The target was a predicted nucleic-acid-binding protein with a PIN domain, from Caenispirillum bisanense.

Target sequence: MLSADTNVLLRYVLKDDEAQFDVVKPLLEGDEPFFISNIVFCELVWTLRRAYKIPKRDVAAVVRTLVGMDSTRCDDDAVGVALAFMDAGGDFADAMVAVEAGRAGAACLYTFDRGFARRADPAVCRVELLEA

Its site combined helices with adjoining loops and offered both charged and nonpolar side chains. The binder was a 122-residue nanobody, numbered sequentially along its chain rather than by an antibody scheme.

Starting binder sequence: QVQLQESGGGLVQAGGSLRLSCAASGTNIKNLPAGWYRQAPGKEREFVATIVPGFPPNYADSVKGRFTISRDNAKNTVYLQMNSLKPEDTAVYYCAVIRTGDGSGGDYEIYWGQGTQVTVSS

Modelled complex:
């Protein structure tokens, strides 16, 4: 099973370096399973949103395309939660933080982010707003 | 080394139009993400528009429907067509181009032009 960092996935998604894309394409589209970690997805989403100013809907479509490839392997349940949260107006990485906290058995996840506390699904993890 | 030079700014009456140009040198930008940002006096630099190959152009809500970003790869140039200009569009407009850095894990470098002044009189 193969894997790669975020920069490799960016070259595949953006195609902004033709030579590097030609190297990466057969790795992702080949027969060998290709693992994409939750951390890599979070960094990919953040970079496309913040640095490249791609709208949430188009970034979500990129994630769905990567997950839908026959060769890729990932945490399907966590990515599914994060995509649903992003569709509802939330942040992809916030959902991943909540998934990990819930899996660890956290009774509560604290945040200063009012939007996160309001949108979070208690079935994933109870999220509470801190006030200073 | 990417060098960006903006042009096409100036003074225009409200409701008027301007076309900004960003000529790039030092590298071919045809595959690179590019964009326009602006900074009004006393405010932070804000996003205006981006053009990323393979994706639809994206615009700030305040300019959507009035501004159009485009590129001419033969001239290695990015444009911002600004229509229906308003006094609140008054700012220094900056061109930006994004290249991958040498590092791993999503590293990138943003190259900025020196800016061009746009002034919209009422």

At the outset, the binder's CDR1 loop lay against target Asp16, Glu18 and Tyr52. CDR2 and nearby framework residues met target Val13, the stretch from Lys53 to Pro55, Asp58 and Val62, while CDR3 reached target Arg11, Thr47, Ala51 and Tyr52.

All structures and effects described here came from computation, not measurement. Each mutant was made from, and compared with, the best design up to that point, called the baseline.

## Mutant 1: p.Pro53Leu

Binder Pro53, in CDR2, only grazed target Leu14. With leucine there, predicted binding was stronger, and the mutant became the baseline. Leu53 brushed target Leu14 and Lys15, while binder Lys30 and Asn31 lost their hold on target Glu18 and Asp16. These contacts did not explain the gain, though removing proline's backbone constraint may have helped.

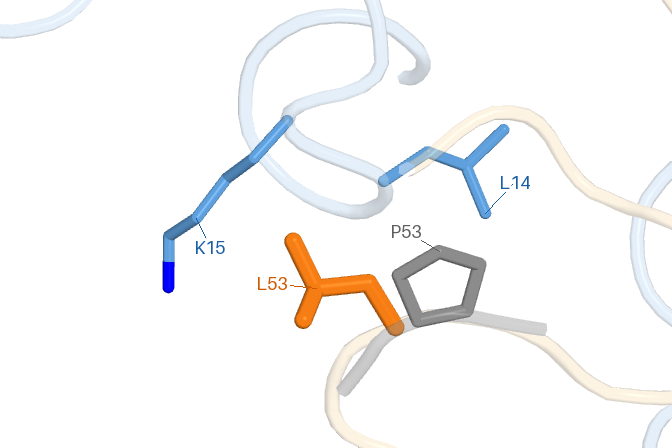
Binder p.Pro53Leu beside target Leu14 and Lys15, with the old side chain gray, the new one orange and target residues blue. Dashes in these pictures mark polar contacts in a single prediction; the text counts only contacts that most of the models share.

## Mutant 2: p.Asn31Val

In the baseline, binder Asn31 of CDR1 lightly touched target Lys15 and Asp16. Valine weakened predicted binding and was not kept. It packed against target Asp16, but neighboring binder Leu32 stopped doing so. A branched, nonpolar side chain was probably a poor match for this charged loop.

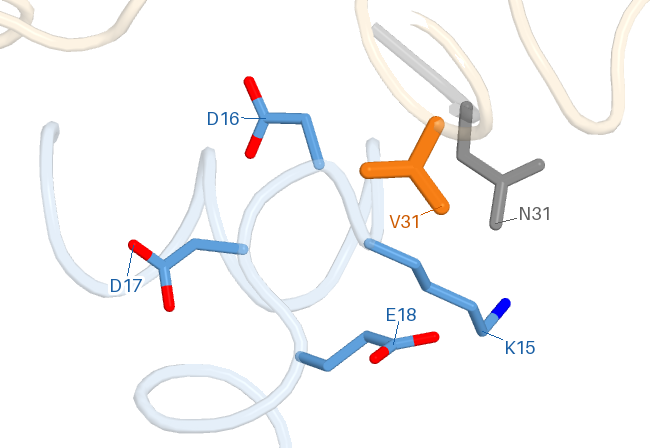
Binder p.Asn31Val with target Lys15, Asp16, Asp17 and Glu18.

## Mutant 3: p.Thr100Val

Binder Thr100, in CDR3, rested against target Arg11. Predicted binding grew stronger with valine, which was carried forward. Val100 packed against target Asn7, Leu10, Arg11 and Asp16, and its backbone hydrogen-bonded to the last two. Binder Lys30 and Asn31 regained their lost contacts, although binder Tyr37 left target Lys53. Exchanging a hydroxyl for a methyl preserved the shape and probably let the residue settle beside target Leu10 without burying a polar group.

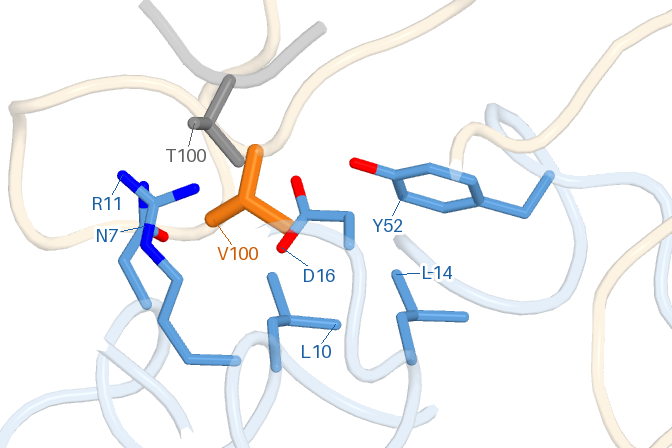
Binder p.Thr100Val among target Asn7, Leu10, Arg11, Leu14, Asp16 and Tyr52.

## Mutant 4: p.Leu53Ile

Binder Leu53 made only glancing contact with target Leu14 and Lys15. Its isomer left predicted binding about the same, so leucine stayed. Ile53 had no consistent partner on the target, which suggested that leucine's light contacts contributed little in themselves.

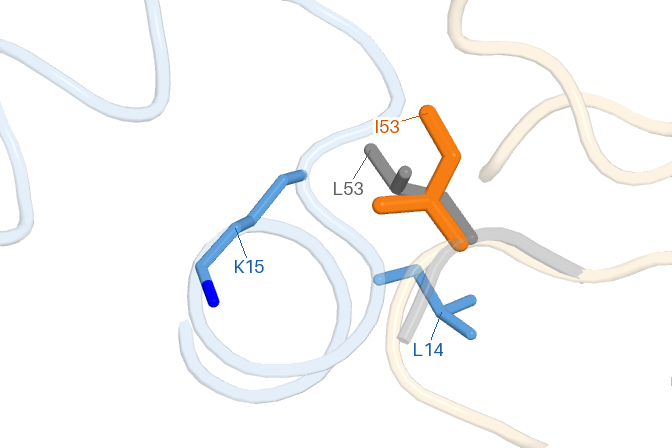
Binder p.Leu53Ile near target Leu14 and Lys15.

## Mutant 5: p.Asn58Trp

Binder Asn58, in CDR2, hydrogen-bonded to the backbone of target Lys53 and packed against target Pro55. The mutant's predicted binding was weaker, and it was set aside. Tryptophan still met the proline, but the hydrogen bond disappeared, as did a backbone bond from binder Ser104 to target Thr6 and the packing of binder Asn31 on target Asp16. The exposed target backbone apparently suited a small amide better than a large ring.

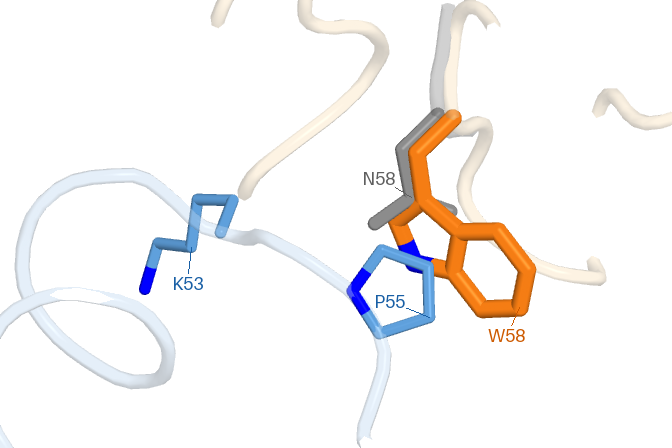
Binder p.Asn58Trp with target Lys53 and Pro55.

## Mutant 6: p.Pro56Asn

Binder Pro56, also in CDR2, skimmed target Asp58. Little changed in predicted binding, and the baseline stood. Asparagine touched the same residue just as lightly, while binder Val52 gained packing against target Ile54. This peripheral position seemed not to depend on the proline ring.

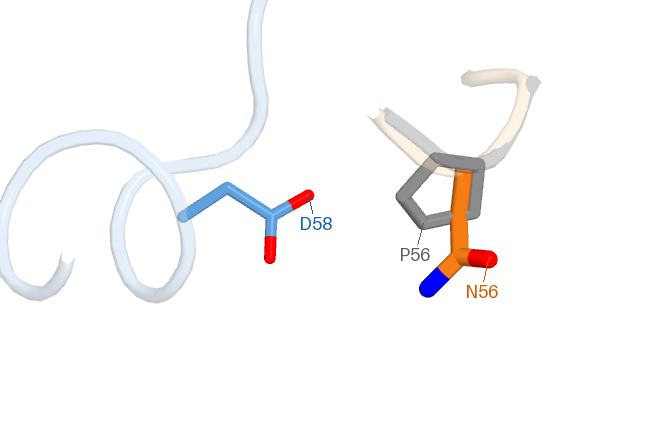
Binder p.Pro56Asn beside target Asp58.

## Mutant 7: p.Pro33Asp

Binder Pro33, in CDR1, packed against target Tyr52. Predicted binding held roughly steady with aspartate, which was not adopted. Asp33 kept that packing, binder Val52 and Val100 gained contacts with the same tyrosine, and binder Tyr37 returned to target Lys53. However, CDR1 lost its polar bonds to target Glu18 and some packing on Asp16. The gains and losses may have canceled.

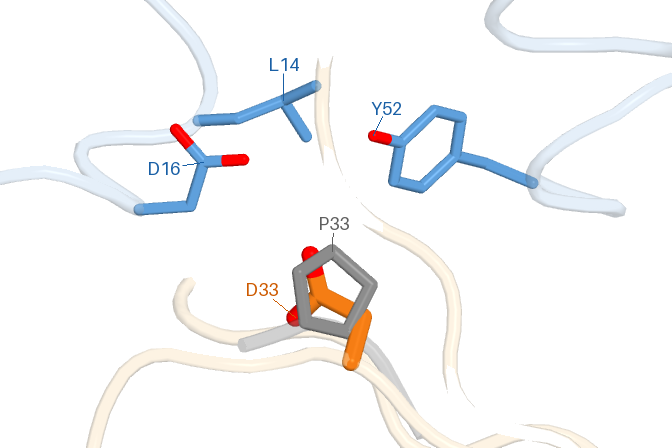
Binder p.Pro33Asp with target Leu14, Asp16 and Tyr52.

## Mutant 8: p.Thr50Trp

Binder Thr50, at the base of CDR2, lay against target Lys53. Tryptophan made predicted binding far weaker, so threonine remained. The mutant could not be placed reliably on the target, leaving its contacts unknown. A plausible reason was crowding, since the bulky indole would have needed room where the target lysine approached the binder's framework.

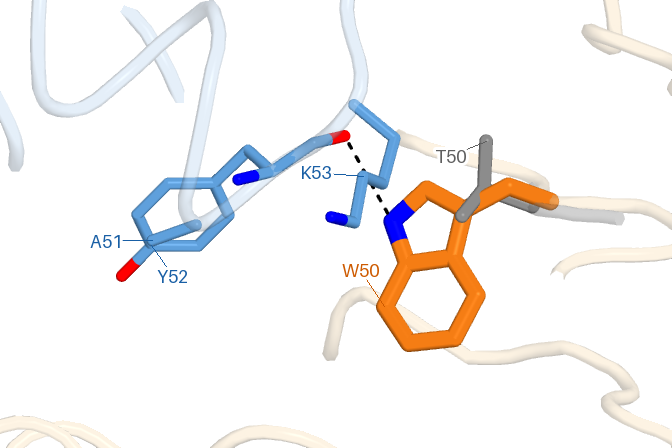
Binder p.Thr50Trp with target Ala51, Tyr52 and Lys53.

## Mutant 9: p.Phe55Met

Binder Phe55, in CDR2, spanned target Val13, Ile54, Asp58 and Val62, a largely nonpolar patch. Predicted binding was weaker with methionine, and the baseline was retained. Met55 reached only target Ile54. Binder Val52 picked up that isoleucine too, but binder Asn31 lost its contacts with target Asp16 and Glu18. Hydrophobicity alone seemed insufficient, as a slender, flexible chain covered less of the patch than a flat ring.

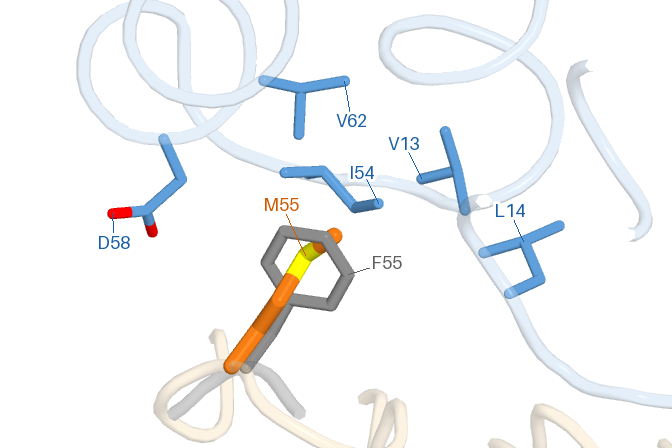
Binder p.Phe55Met with target Val13, Leu14, Ile54, Asp58 and Val62.

## Mutant 10: p.Tyr108Asn

Binder Tyr108, in CDR3, packed against target Ala51. This mutation gave weaker predicted binding and was dropped. Asn108 hydrogen-bonded to target Arg11 and Tyr52, and other small gains appeared, but the Ala51 packing vanished along with the contacts of binder Lys30 and Asn31. New hydrogen bonds, which must compete with water, probably did not repay the lost aromatic surface and CDR1 contacts.

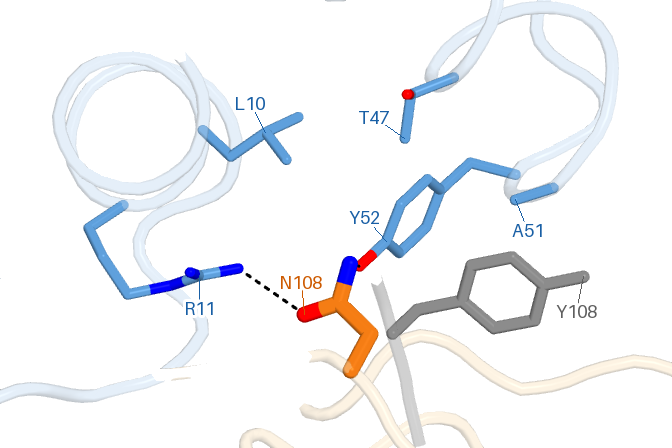
Binder p.Tyr108Asn with target Leu10, Arg11, Thr47, Ala51 and Tyr52.

## Mutant 11: p.Gly106His

Binder Gly106, in CDR3, made a backbone hydrogen bond to target Asn7. With histidine, predicted binding was much weaker, and glycine was kept. His106 scarcely reached the asparagine, binder Gly103 lost its own backbone bond to it, and binder Asn31 lost its contacts. Adding a side chain likely disturbed a loop shape that relied on glycine's small size and backbone freedom.

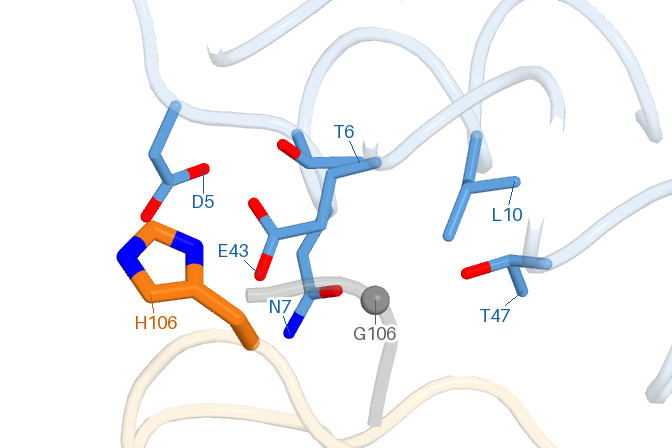
Binder p.Gly106His with target Asp5, Thr6, Asn7, Leu10, Glu43 and Thr47.

## Mutant 12: p.Pro33Gly

Binder Pro33 still rested on target Tyr52. Glycine yielded stronger predicted binding and entered the baseline. Gly33 itself hardly touched the tyrosine, but binder Val52 now packed against target Tyr52 and Ile54, and binder Ile98 gained target Ala51. Binder Phe55 lost target Val13, and CDR3 gave up hydrogen bonds from Ser104 and Asp107 to target Thr6 and Asn7, respectively. Removing the ring may have let neighboring nonpolar residues settle closer to the target.

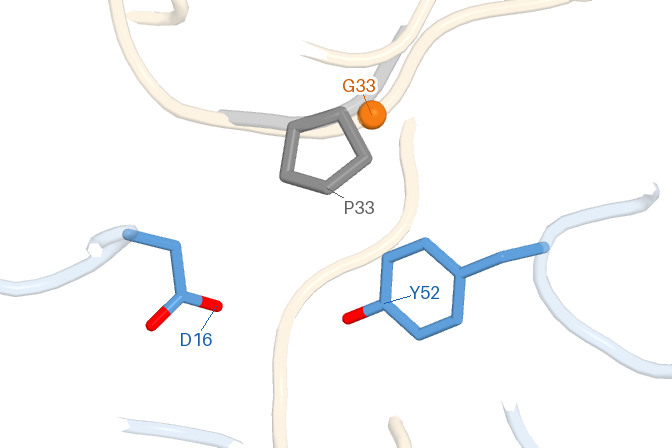
Binder p.Pro33Gly near target Asp16 and Tyr52.

## Mutant 13: p.Ile98Tyr

Binder Ile98, in CDR3, packed against target Ala51 and Tyr52. Far weaker predicted binding followed, and the mutation was discarded. No dependable arrangement of the complex emerged. The isoleucine probably occupied a snug space that could not accept a longer, rigid ring with a polar tip.

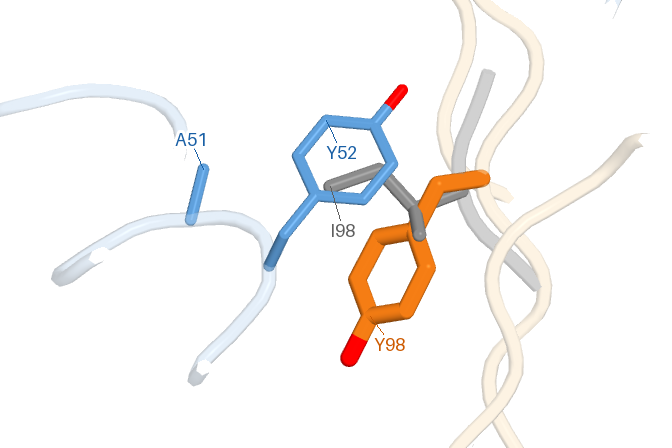
Binder p.Ile98Tyr, overlaid on the baseline's pose, with target Ala51 and Tyr52.

## Mutant 14: p.Asn31Asp

Binder Asn31 now packed against target Asp16 and hydrogen-bonded to Glu18. Predicted binding was essentially unchanged by aspartate, and asparagine stayed. Asp31 kept the packing but not the hydrogen bond. The salt bridge from binder Lys30 to target Glu18 also broke, and binder Val52 left target Ile54. The bonds to Glu18 therefore looked dispensable. Given the earlier valine result, polarity or shape may have mattered more here than charge.

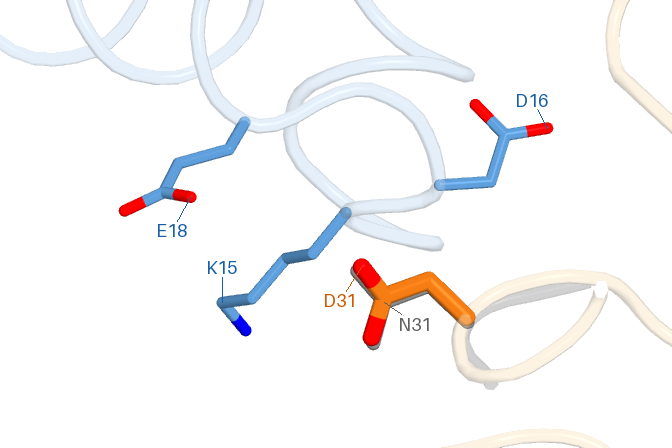
Binder p.Asn31Asp with target Lys15, Asp16 and Glu18.

## Mutant 15: p.Phe55Arg

Binder Phe55 covered target Ile54, Asp58 and Val62. Arginine left predicted binding far weaker and was not carried forward. The mutant had no well-defined position on the target. Although arginine could in principle have paired with target Asp58, it probably brought charge onto a mostly nonpolar surface. As with methionine, the flat aromatic ring appeared hard to replace.

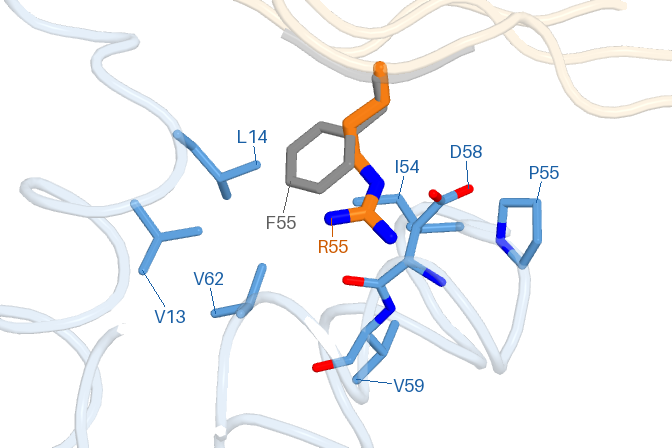
Binder p.Phe55Arg, overlaid on the baseline's pose, with target Val13, Leu14, Ile54, Pro55, Asp58, Val59 and Val62.

## Mutant 16: p.Gly33Ala

Binder Gly33 had only faint contact with target Tyr52. Alanine made no clear difference to predicted binding, so glycine remained. The added methyl packed against the tyrosine, while binder Ile98 lost target Ala51. Since alanine matched glycine and aspartate had only matched proline, small size seemed a better explanation than flexibility unique to glycine.

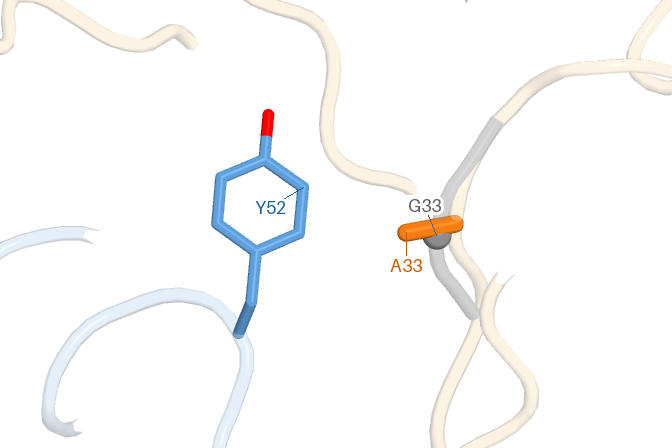
Binder p.Gly33Ala beside target Tyr52.

## Mutant 17: p.Gly106Phe

The backbone of binder Gly106 now hydrogen-bonded to target Asn7 and Thr47. Predicted binding became weaker with phenylalanine, and the baseline was unchanged. The ring packed against target Thr6, Glu43, Trp46 and Thr47, and binder Tyr108 also reached Trp46. Yet the backbone bonds at position 106 were lost, along with those from binder Gly103 to target Asn7 and binder Asn31 to target Glu18. As with histidine, a bulky side chain likely displaced the loop, at a cost that extra packing did not cover.

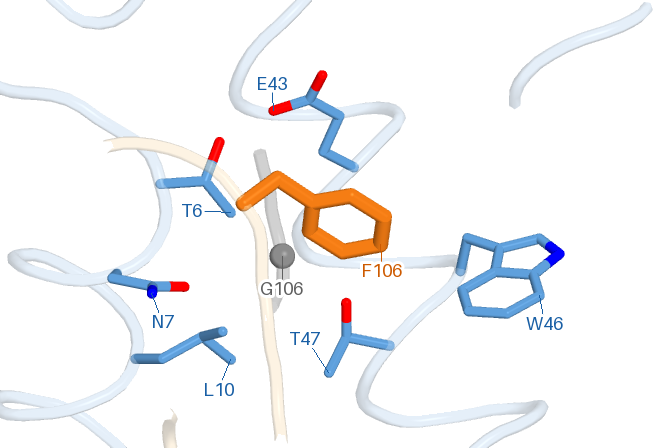
Binder p.Gly106Phe with target Thr6, Asn7, Leu10, Glu43, Trp46 and Thr47.

## The final design and the target's preferences

The best design overall carried p.Pro33Gly + p.Pro53Leu + p.Thr100Val. Its predicted binding was far stronger than that of the starting binder, and its interface was modelled with confidence.

Final binder sequence: QVQLQESGGGLVQAGGSLRLSCAASGTNIKNLGAGWYRQAPGKEREFVATIVLGFPPNYADSVKGRFTISRDNAKNTVYLQMNSLKPEDTAVYYCAVIRVGDGSGGDYEIYWGQGTQVTVSS

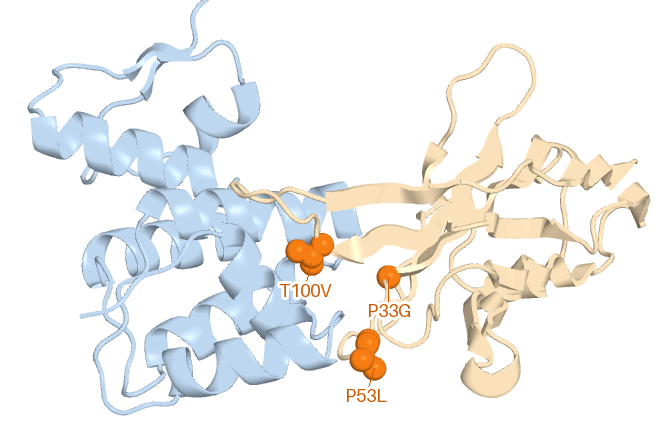
The whole final complex, with the target pale blue, the binder pale orange and the side chains that differ from the start as orange spheres.

In CDR3, the predictions favored a compact nonpolar residue at binder position 100, with valine meeting target Asn7, Leu10, Arg11 and Asp16. They also favored a glycine-rich loop that presented its backbone to target Asn7 and Thr47, with glycine at binder position 106. Binder Asp102 formed a salt bridge with target Arg11, though its contribution was not tested.

Around target Ala51 through Val62, the predictions favored well-fitted packing from binder Ile98 and Tyr108, a modest side chain at position 50, an aromatic ring at 55, and asparagine at 58 to meet the target backbone. Elsewhere on the binder, they preferred glycine or alanine at 33, asparagine or aspartate at 31, and leucine or isoleucine at 53, while position 56 accepted proline or asparagine.

The predictions argued against large rings at binder positions 50, 58, 98 and 106, valine at 31, and giving up the aromatic side chains at 55 and 108. Added contacts were not enough when they came at the expense of snug packing or backbone hydrogen bonds.